# Substitutions in a minibinder against a Streptomyces cold shock domain-containing protein

The target is a cold shock domain-containing protein from an unclassified Streptomyces.

Target sequence: MPEGRVVSFDSVHGYGFVSRPSGEDAFMHANDILCDRHLITPGVPVQFEETESERGLRAFNVRPLPQEPSAGTAGTTSAAADRRVTSAELLQEFTDAIIFCAPSVTAAQIARLRERLLRVARGHGWVPD

Starting binder sequence: SKKRAIRRVKSYARYLPSDSEFAKKAAEALEKIDVNDLSRESVGESFYYLLRIIREVPHSPEDDDAMDLLVEAMFVLVSN

Predicted starting complex, target first:
Amino acid sequence: MPEGRVVSFDSVHGYGFVSRPSGEDAFMHANDILCDRHLITPGVPVQFEETESERGLRAFNVRPLPQEPSAGTAGTTSAAADRRVTSAELLQEFTDAIIFCAPSVTAAQIARLRERLLRVARGHGWVPD
Amino acid sequence: SKKRAIRRVKSYARYLPSDSEFAKKAAEALEKIDVNDLSRESVGESFYYLLRIIREVPHSPEDDDAMDLLVEAMFVLVSN
Repeated sequence: MPEGRVVSFDSVHGYGFVSRPSGEDAFMHANDILCDRHLITPGVPVQFEETESERGLRAFNVRPLPQEPSAGTAGTTSAAADRRVTSAELLQEFTDAIIFCAPSVTAAQIARLRERLLRVARGHGWVPD
Repeated sequence: SKKRAIRRVKSYARYLPSDSEFAKKAAEALEKIDVNDLSRESVGESFYYLLRIIREVPHSPEDDDAMDLLVEAMFVLVSN
């Protein structure tokens, strides 16, 4: 049976992807998960079955494997000061690119885009907080 | 890796709910990103085009998933 790792899972909309040795990720729907969906988080090793559909590979009968989790997060819960600097750098890079590409962008548009980037980054664990 | 992150975004784009013009244009733009050409010029063009969709195509709160995916792609393109 194919084995891989959870790439992503959106529990609100009920879909995600699992990795495969071939490099193309397989789509999974929440209804195709055989365990508590809260166990299906990025990086979790899984076993699954796959089928081809017109839209690409689809995974089903997805279940977690009993393997050691390798959460790639450094285990040090540091003082909050260091993590705040990392978030500021993410926002600065993004803001500079927006201004370079579209100098007529408004401050309101920048603020909304920055807020959304933080939400997305926190959902992926890219920032410490 | 940047290539892997872009591939994920492109894969998600195929499953966006596409009952709005915003979601359709977002999915089309994300599919056009060439994972094998991440030169500064290509990245800049891709970033600019994604930003234009956000600024010019009407959207509503129902397009939040597409909007999140566009913002993710924009950041990945300019990161590191």

All structures and binding outcomes here are computed predictions, untested by experiment.

(1) Predicted binding after Y15M remains comparable. Binder Tyr15, in helix 1, rests against target Phe27 and Arg55, whereas methionine finds no steady partner, so these contacts seem to contribute little in this pose. The parent sequence, meaning the best design so far, changes only when a variant improves on it, and so keeps tyrosine.

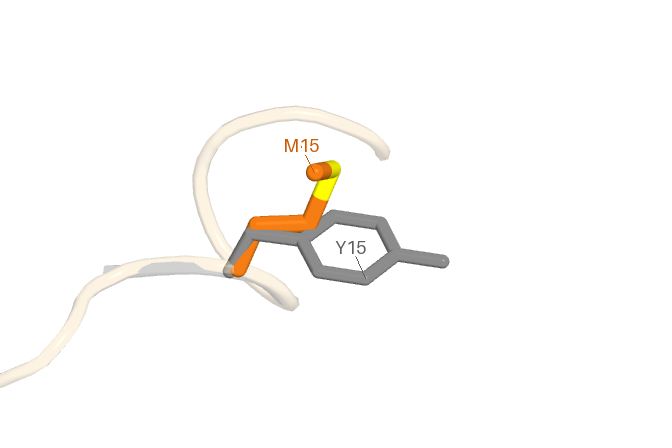
Y15M, with the old binder overlaid on the new pose, the old side chain gray and the new orange; target residues, otherwise blue, are too distant to appear. Throughout, dashed lines are the polar contacts of just the one model drawn; the text follows the consensus of the predictions, so the two can differ.

(2) The modelled interface after R55D is plausibly much more stable. In helix 3, binder Arg55 hydrogen-bonds to target Ser104 and touches Val105. Asp55 instead hydrogen-bonds to target Gln109 and forms a salt bridge with Arg112, suggesting a better charge match. The pose shifts, bringing binder Arg40 onto target Phe100 and binder Val43 onto target Cys101. R55D is carried forward.

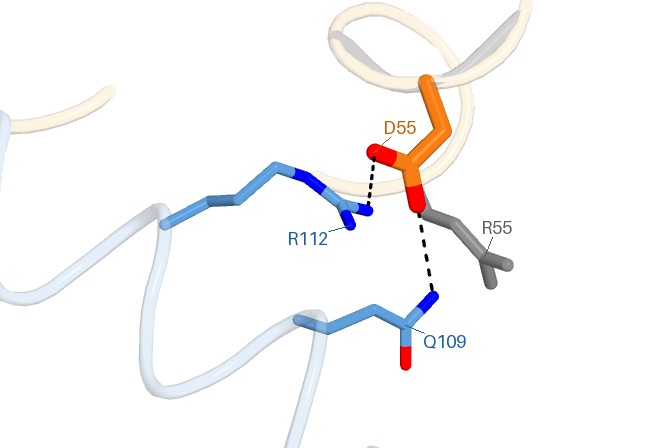
R55D beside target Gln109 and Arg112, with the old binder overlaid on the new pose.

(3) The predicted effect of D68L/V71D on binding is a large reduction. In helix 4, binder residue 68 trades its salt bridge with target Arg116 for contact with Arg119. Binder Asp71 pairs with that same Arg116 but loses valine's contact with target Leu117. Placing a charge at a hydrophobic site may be costly, although neither substitution is isolated.

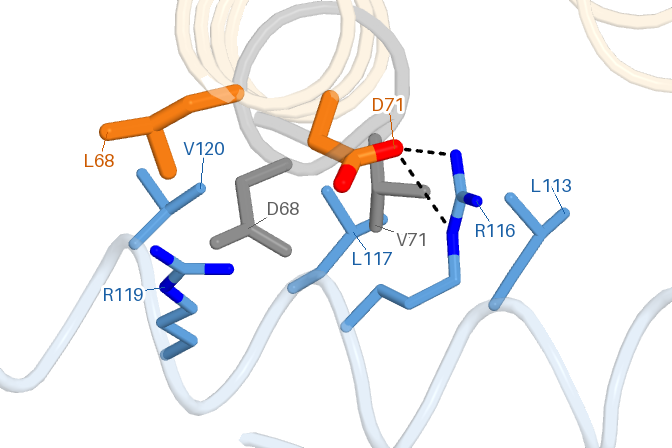
D68L/V71D among target Leu113, Arg116, Leu117, Arg119 and Val120.

(4) Computed binding deteriorates after L51S. Binder Leu51, in helix 3, nestles against target Val105, Gln109 and Leu113, while serine only grazes the first two. A small polar side chain probably leaves this largely nonpolar site underfilled.

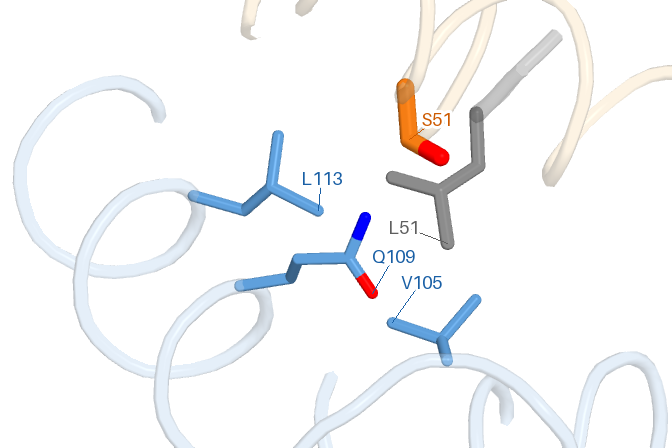
L51S beside target Val105, Gln109 and Leu113.

(5) The predicted interface after R40K/L51V is plausibly less stable. Binder Lys40, in helix 3, still touches target Phe100 but lacks arginine's hydrogen bond to its backbone. The shorter binder Val51 reaches target Gln109 but no longer Val105 or Leu113. Both salt bridges to target Arg116 also disappear, and any of these losses could contribute.

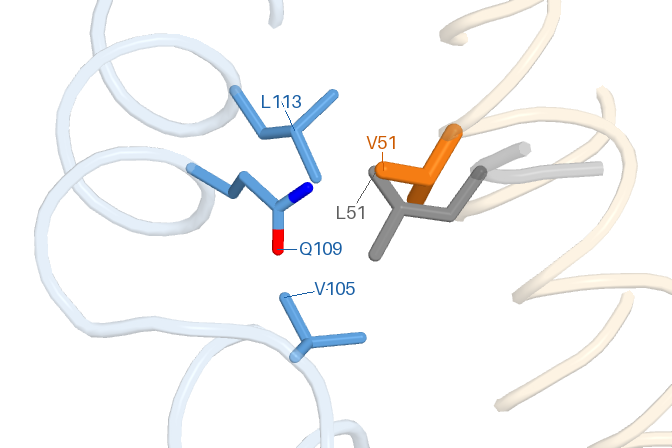
L51V with target Val105, Gln109 and Leu113.

(6) The expected effect of F75V on binding, judged against the parent sequence, is a large reduction. Binder Phe75 extends from helix 4 into a hydrophobic cluster of target Leu90, Phe94, Leu117 and Trp126. Valine reaches only Phe94, which suggests that spanning the cluster takes a large side chain.

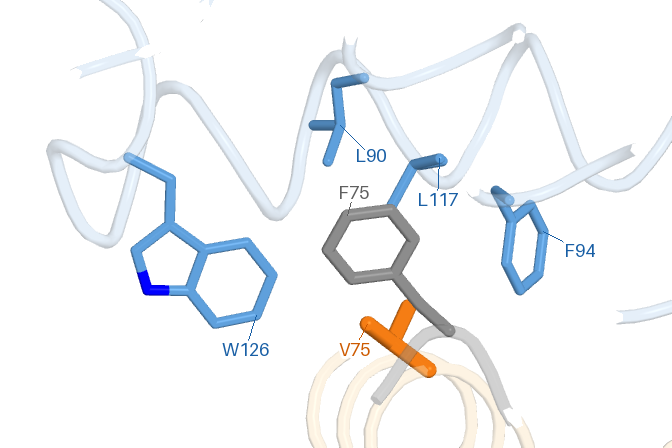
F75V among target Leu90, Phe94, Leu117 and Trp126.

(7) Predicted binding deteriorates sharply after D68W. Binder Asp68 forms a salt bridge with target Arg116 and touches Val120. The variant cannot be placed reliably, so its contacts are unknown, but lost charge pairing and added bulk are both possible causes.

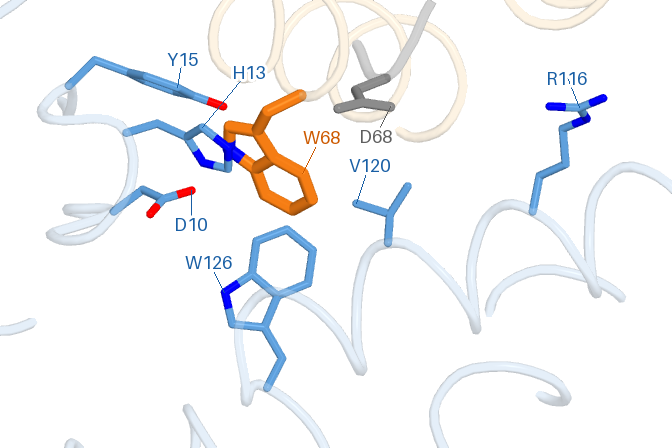
D68W with target residues including His13, Arg116 and Val120.

(8) The computed interface after E72F is plausibly less stable. Binder Glu72, in helix 4, hydrogen-bonds to target His124 and lies against Trp126. Phenylalanine retains the tryptophan contact but cannot form the hydrogen bond, which probably explains the decline.

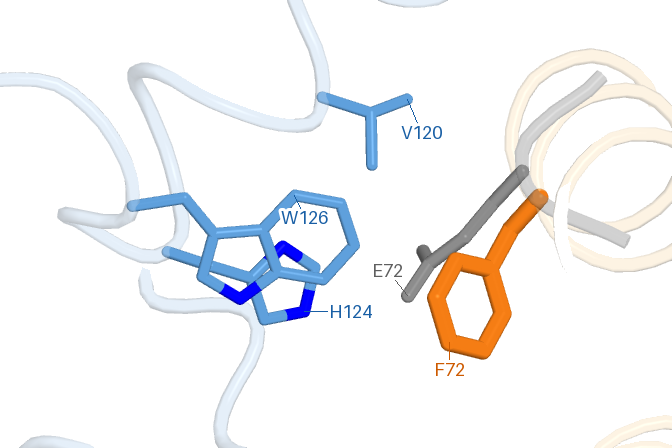
E72F beside target Val120, His124 and Trp126.

(9) The modelled effect of R4I/V78S on binding is a reduction. Binder Arg4, in helix 1, only brushes target Val7, and isoleucine makes no lasting contact. Binder Val78, in helix 4, meets target Phe94, Ala97 and Cys101, of which serine keeps only Ala97. Lost nonpolar packing is a reasonable explanation, though the two effects are not separated.

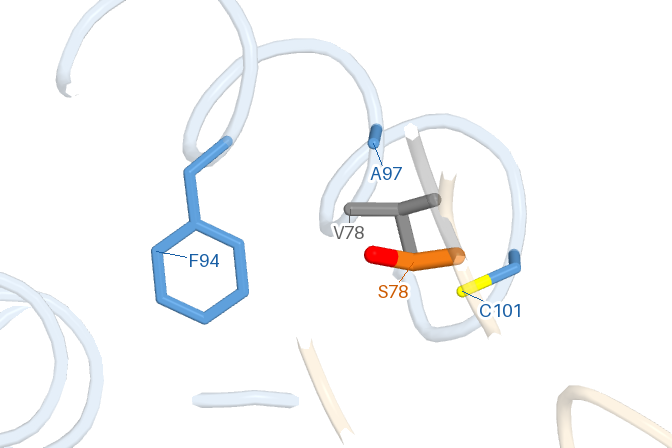
V78S with target Phe94, Ala97 and Cys101.

(10) Binding is predicted to deteriorate greatly after F47R/D64V. Binder Phe47, in helix 3, sits among target Phe94, Ile98, Ala102, Val105 and Leu113, while binder Asp64, in helix 4, pairs with target Arg116. No dependable pose emerges, perhaps because the variant both puts a charge in a hydrophobic site and removes a salt bridge.

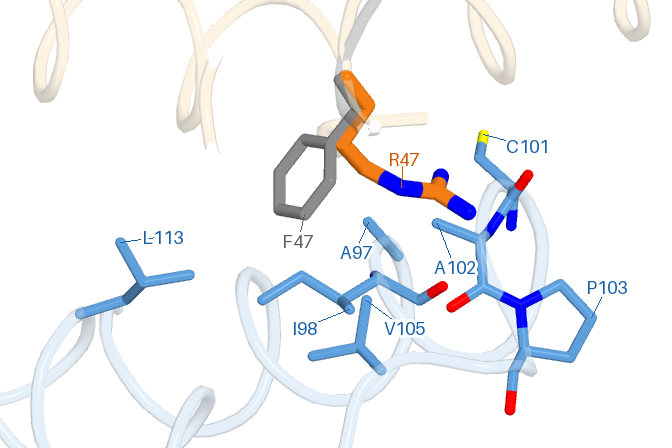
F47R overlaid on the earlier pose, with target residues including Ile98, Val105 and Leu113.

(11) The modelled interface after D55E/F75L is plausibly far less stable. Glutamate keeps the binder's charge but lengthens the side chain that meets target Gln109 and Arg112. Leucine removes the ring that contacts target Leu90, Phe94, Leu117 and Trp126. Both changes are conservative, yet the pose is uncertain, leaving the cause unresolved.

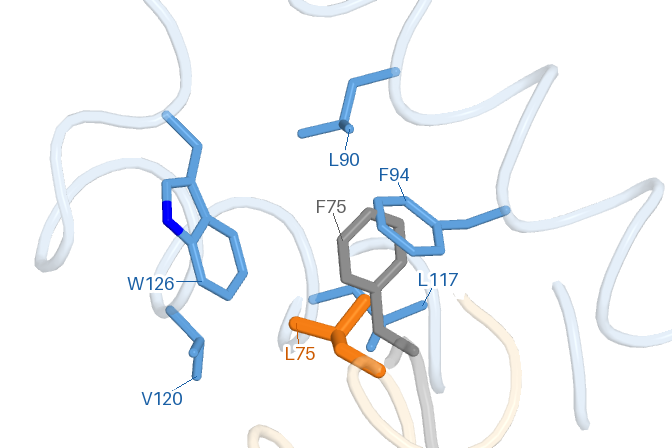
F75L among target Leu90, Phe94, Leu117, Val120 and Trp126.

(12) The computed effect of R4K/D55N on binding is a reduction. Binder Lys4 loses only a marginal contact with target Val7. Binder Asn55 hydrogen-bonds to target Arg112 but gives up the salt bridge and the bond to Gln109. Since asparagine resembles aspartate in shape, charge may matter here, although R4K could contribute.

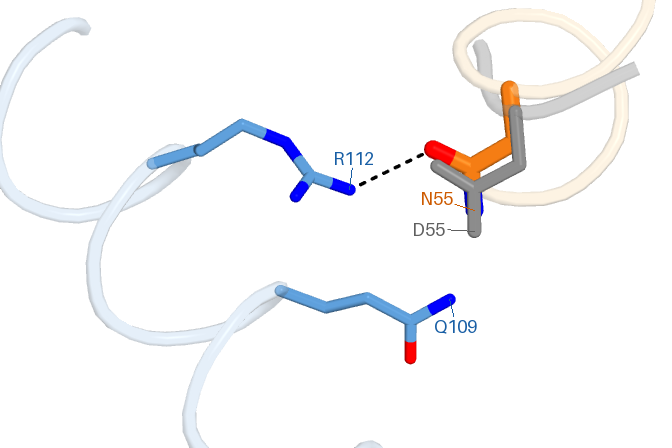
D55N beside target Gln109 and Arg112.

(13) Expected binding deteriorates severely after D64Y/V71E. Tyrosine removes a binder acid paired with target Arg116, and glutamate introduces a charge where binder Val71 lies against target Arg116 and Leu117. The new contacts cannot be assigned, but the result is consistent with variant 3, which also has an acid at position 71.

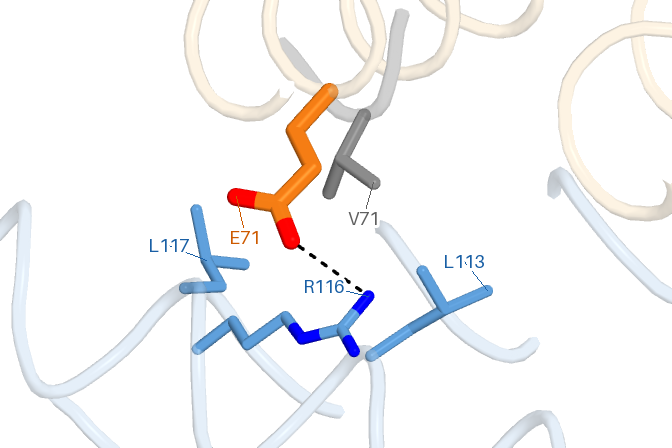
V71E with target Leu113, Arg116 and Leu117.

(14) The predicted interface after L51Y/D68P is plausibly much less stable. Binder Tyr51 may crowd leucine's site at target Val105, Gln109 and Leu113. Proline removes a salt bridge to target Arg116 and may distort binder helix 4. Without a reliable pose, both explanations remain tentative.

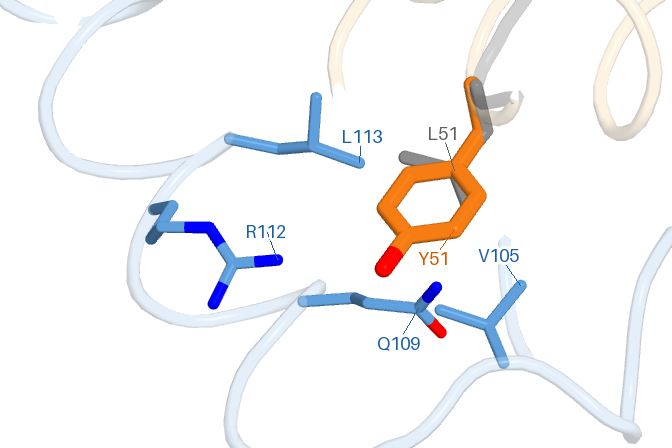
L51Y overlaid on the earlier pose, with target Val105, Gln109, Arg112 and Leu113.

(15) The predicted effect of R8K/R40S on binding is a reduction. Binder Arg8, in helix 1, only skims target Val7, Ser8 and Phe17, whereas lysine gains a salt bridge with Asp25. However, binder Ser40 loses both the packing and the backbone hydrogen bond at target Phe100, and binder Ser11 leaves target Phe17. These losses may outweigh the gain.

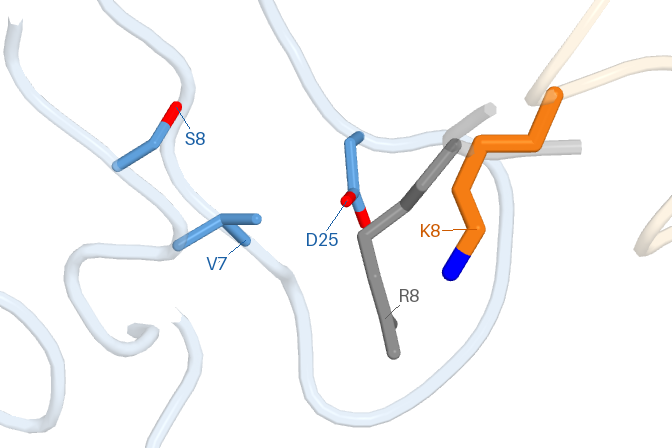
R8K beside target Val7, Ser8 and Asp25.

(16) Modelled binding improves after Y12A/Y48N. In helix 1, binder Ala12 keeps tyrosine's contact with target Tyr15 and adds Phe17. In helix 3, binder Asn48 largely withdraws from target Ala102, Ser104 and Val105, losing tyrosine's backbone hydrogen bonds. Elsewhere, binder Arg8 pairs with target Asp25, and binder Tyr15 hydrogen-bonds to the backbone of target Gly56. Alanine may let helix 1 settle closer, but neither substitution can be credited alone. Both enter the parent sequence.

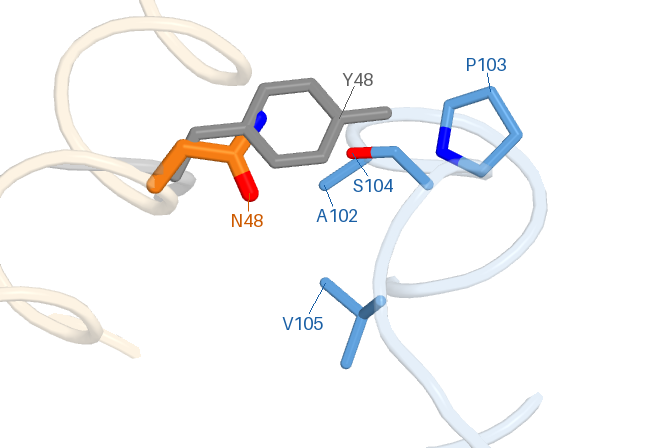
Y48N with target Ala102, Pro103, Ser104 and Val105.

(17) The computed interface after Y15F/D65E is plausibly more stable. Binder Phe15 retains packing against target Phe27, Arg55, Gly56 and Arg58, without the hydrogen bond to Gly56. Binder Glu65, in helix 4, loses aspartate's hydrogen bond to target His13 but still touches it and now reaches target Tyr15. These contacts do not clearly explain the gain. Both substitutions are carried forward.

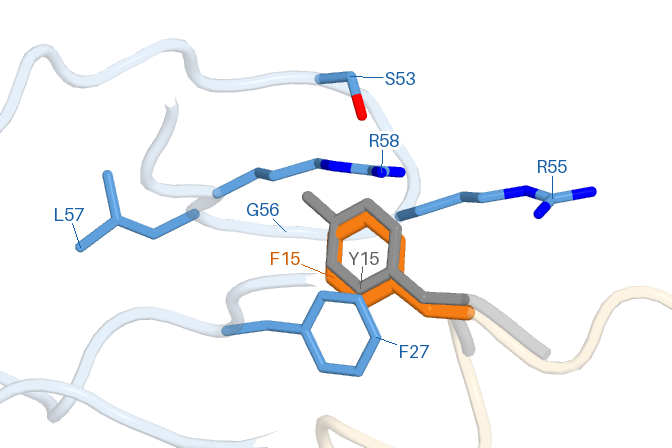
Y15F with target residues including Phe27, Arg55, Gly56 and Arg58.

(18) The expected effect of R4M/L51F on binding is a large reduction. In the current parent sequence, binder Arg4 forms a salt bridge with target Asp25, which methionine scarcely contacts. Binder Phe51 keeps leucine's partners and adds target Ala102, but binder Arg40 loses its hydrogen bond to target Phe100, and binder Val43 leaves target Cys101. The lost charge, displacement of helix 3 by the ring, or both may be responsible.

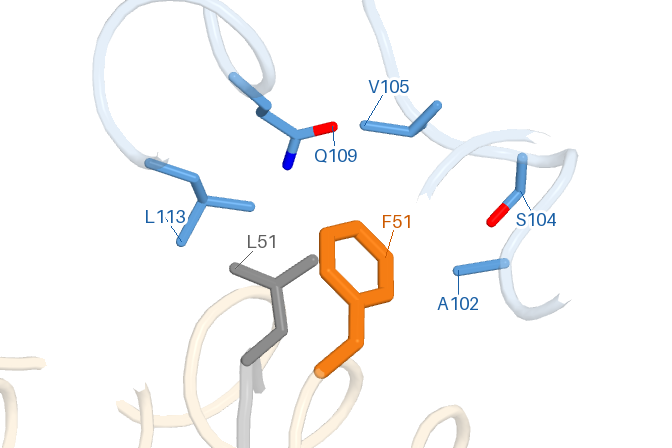
L51F among target Ala102, Ser104, Val105, Gln109 and Leu113.

The best design overall is variant 17, which carries Y12A/Y15F/Y48N/R55D/D65E. Its interface is modelled with confidence, and it ranks far above the starting binder in predicted binding.

Final binder sequence: SKKRAIRRVKSAARFLPSDSEFAKKAAEALEKIDVNDLSRESVGESFNYLLRIIDEVPHSPEDDEAMDLLVEAMFVLVSN

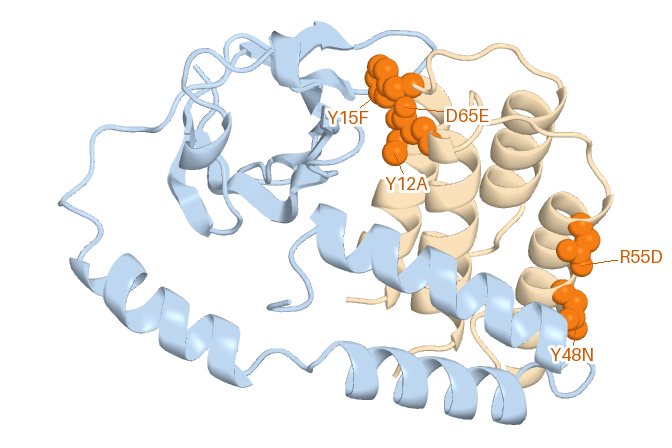
The final complex, with the target pale blue, the binder pale orange and side chains that differ from the start as orange spheres.

Against this target, the predictions favor a hydrophobic binder face on helices 3 and 4, bordered by acids. Phe47, Leu51, Val71, Phe75 and Val78 supply most of the packing, and single substitutions support a large aromatic at 75 and leucine over serine at 51. The clearest gain is binder Asp55 opposite target Gln109 and Arg112. Binder Asp64 and Asp68 pair with target Arg116, binder Glu72 bonds to target His124, and binder Arg40 reaches the backbone of target Phe100.

On helix 1, the favored design offers Arg4 and Arg8 to target Asp25, a small Ala12 to target Phe17, and an aromatic Phe15 to target Phe27. Support for these residues, and for binder Asn48 and Glu65, comes only from paired substitutions. The predictions disfavor shrinking the hydrophobic side chains of helices 3 and 4 or removing the bordering acids. Less certainly, they also disfavor charges at binder positions 47 and 71 and an aromatic ring at 51.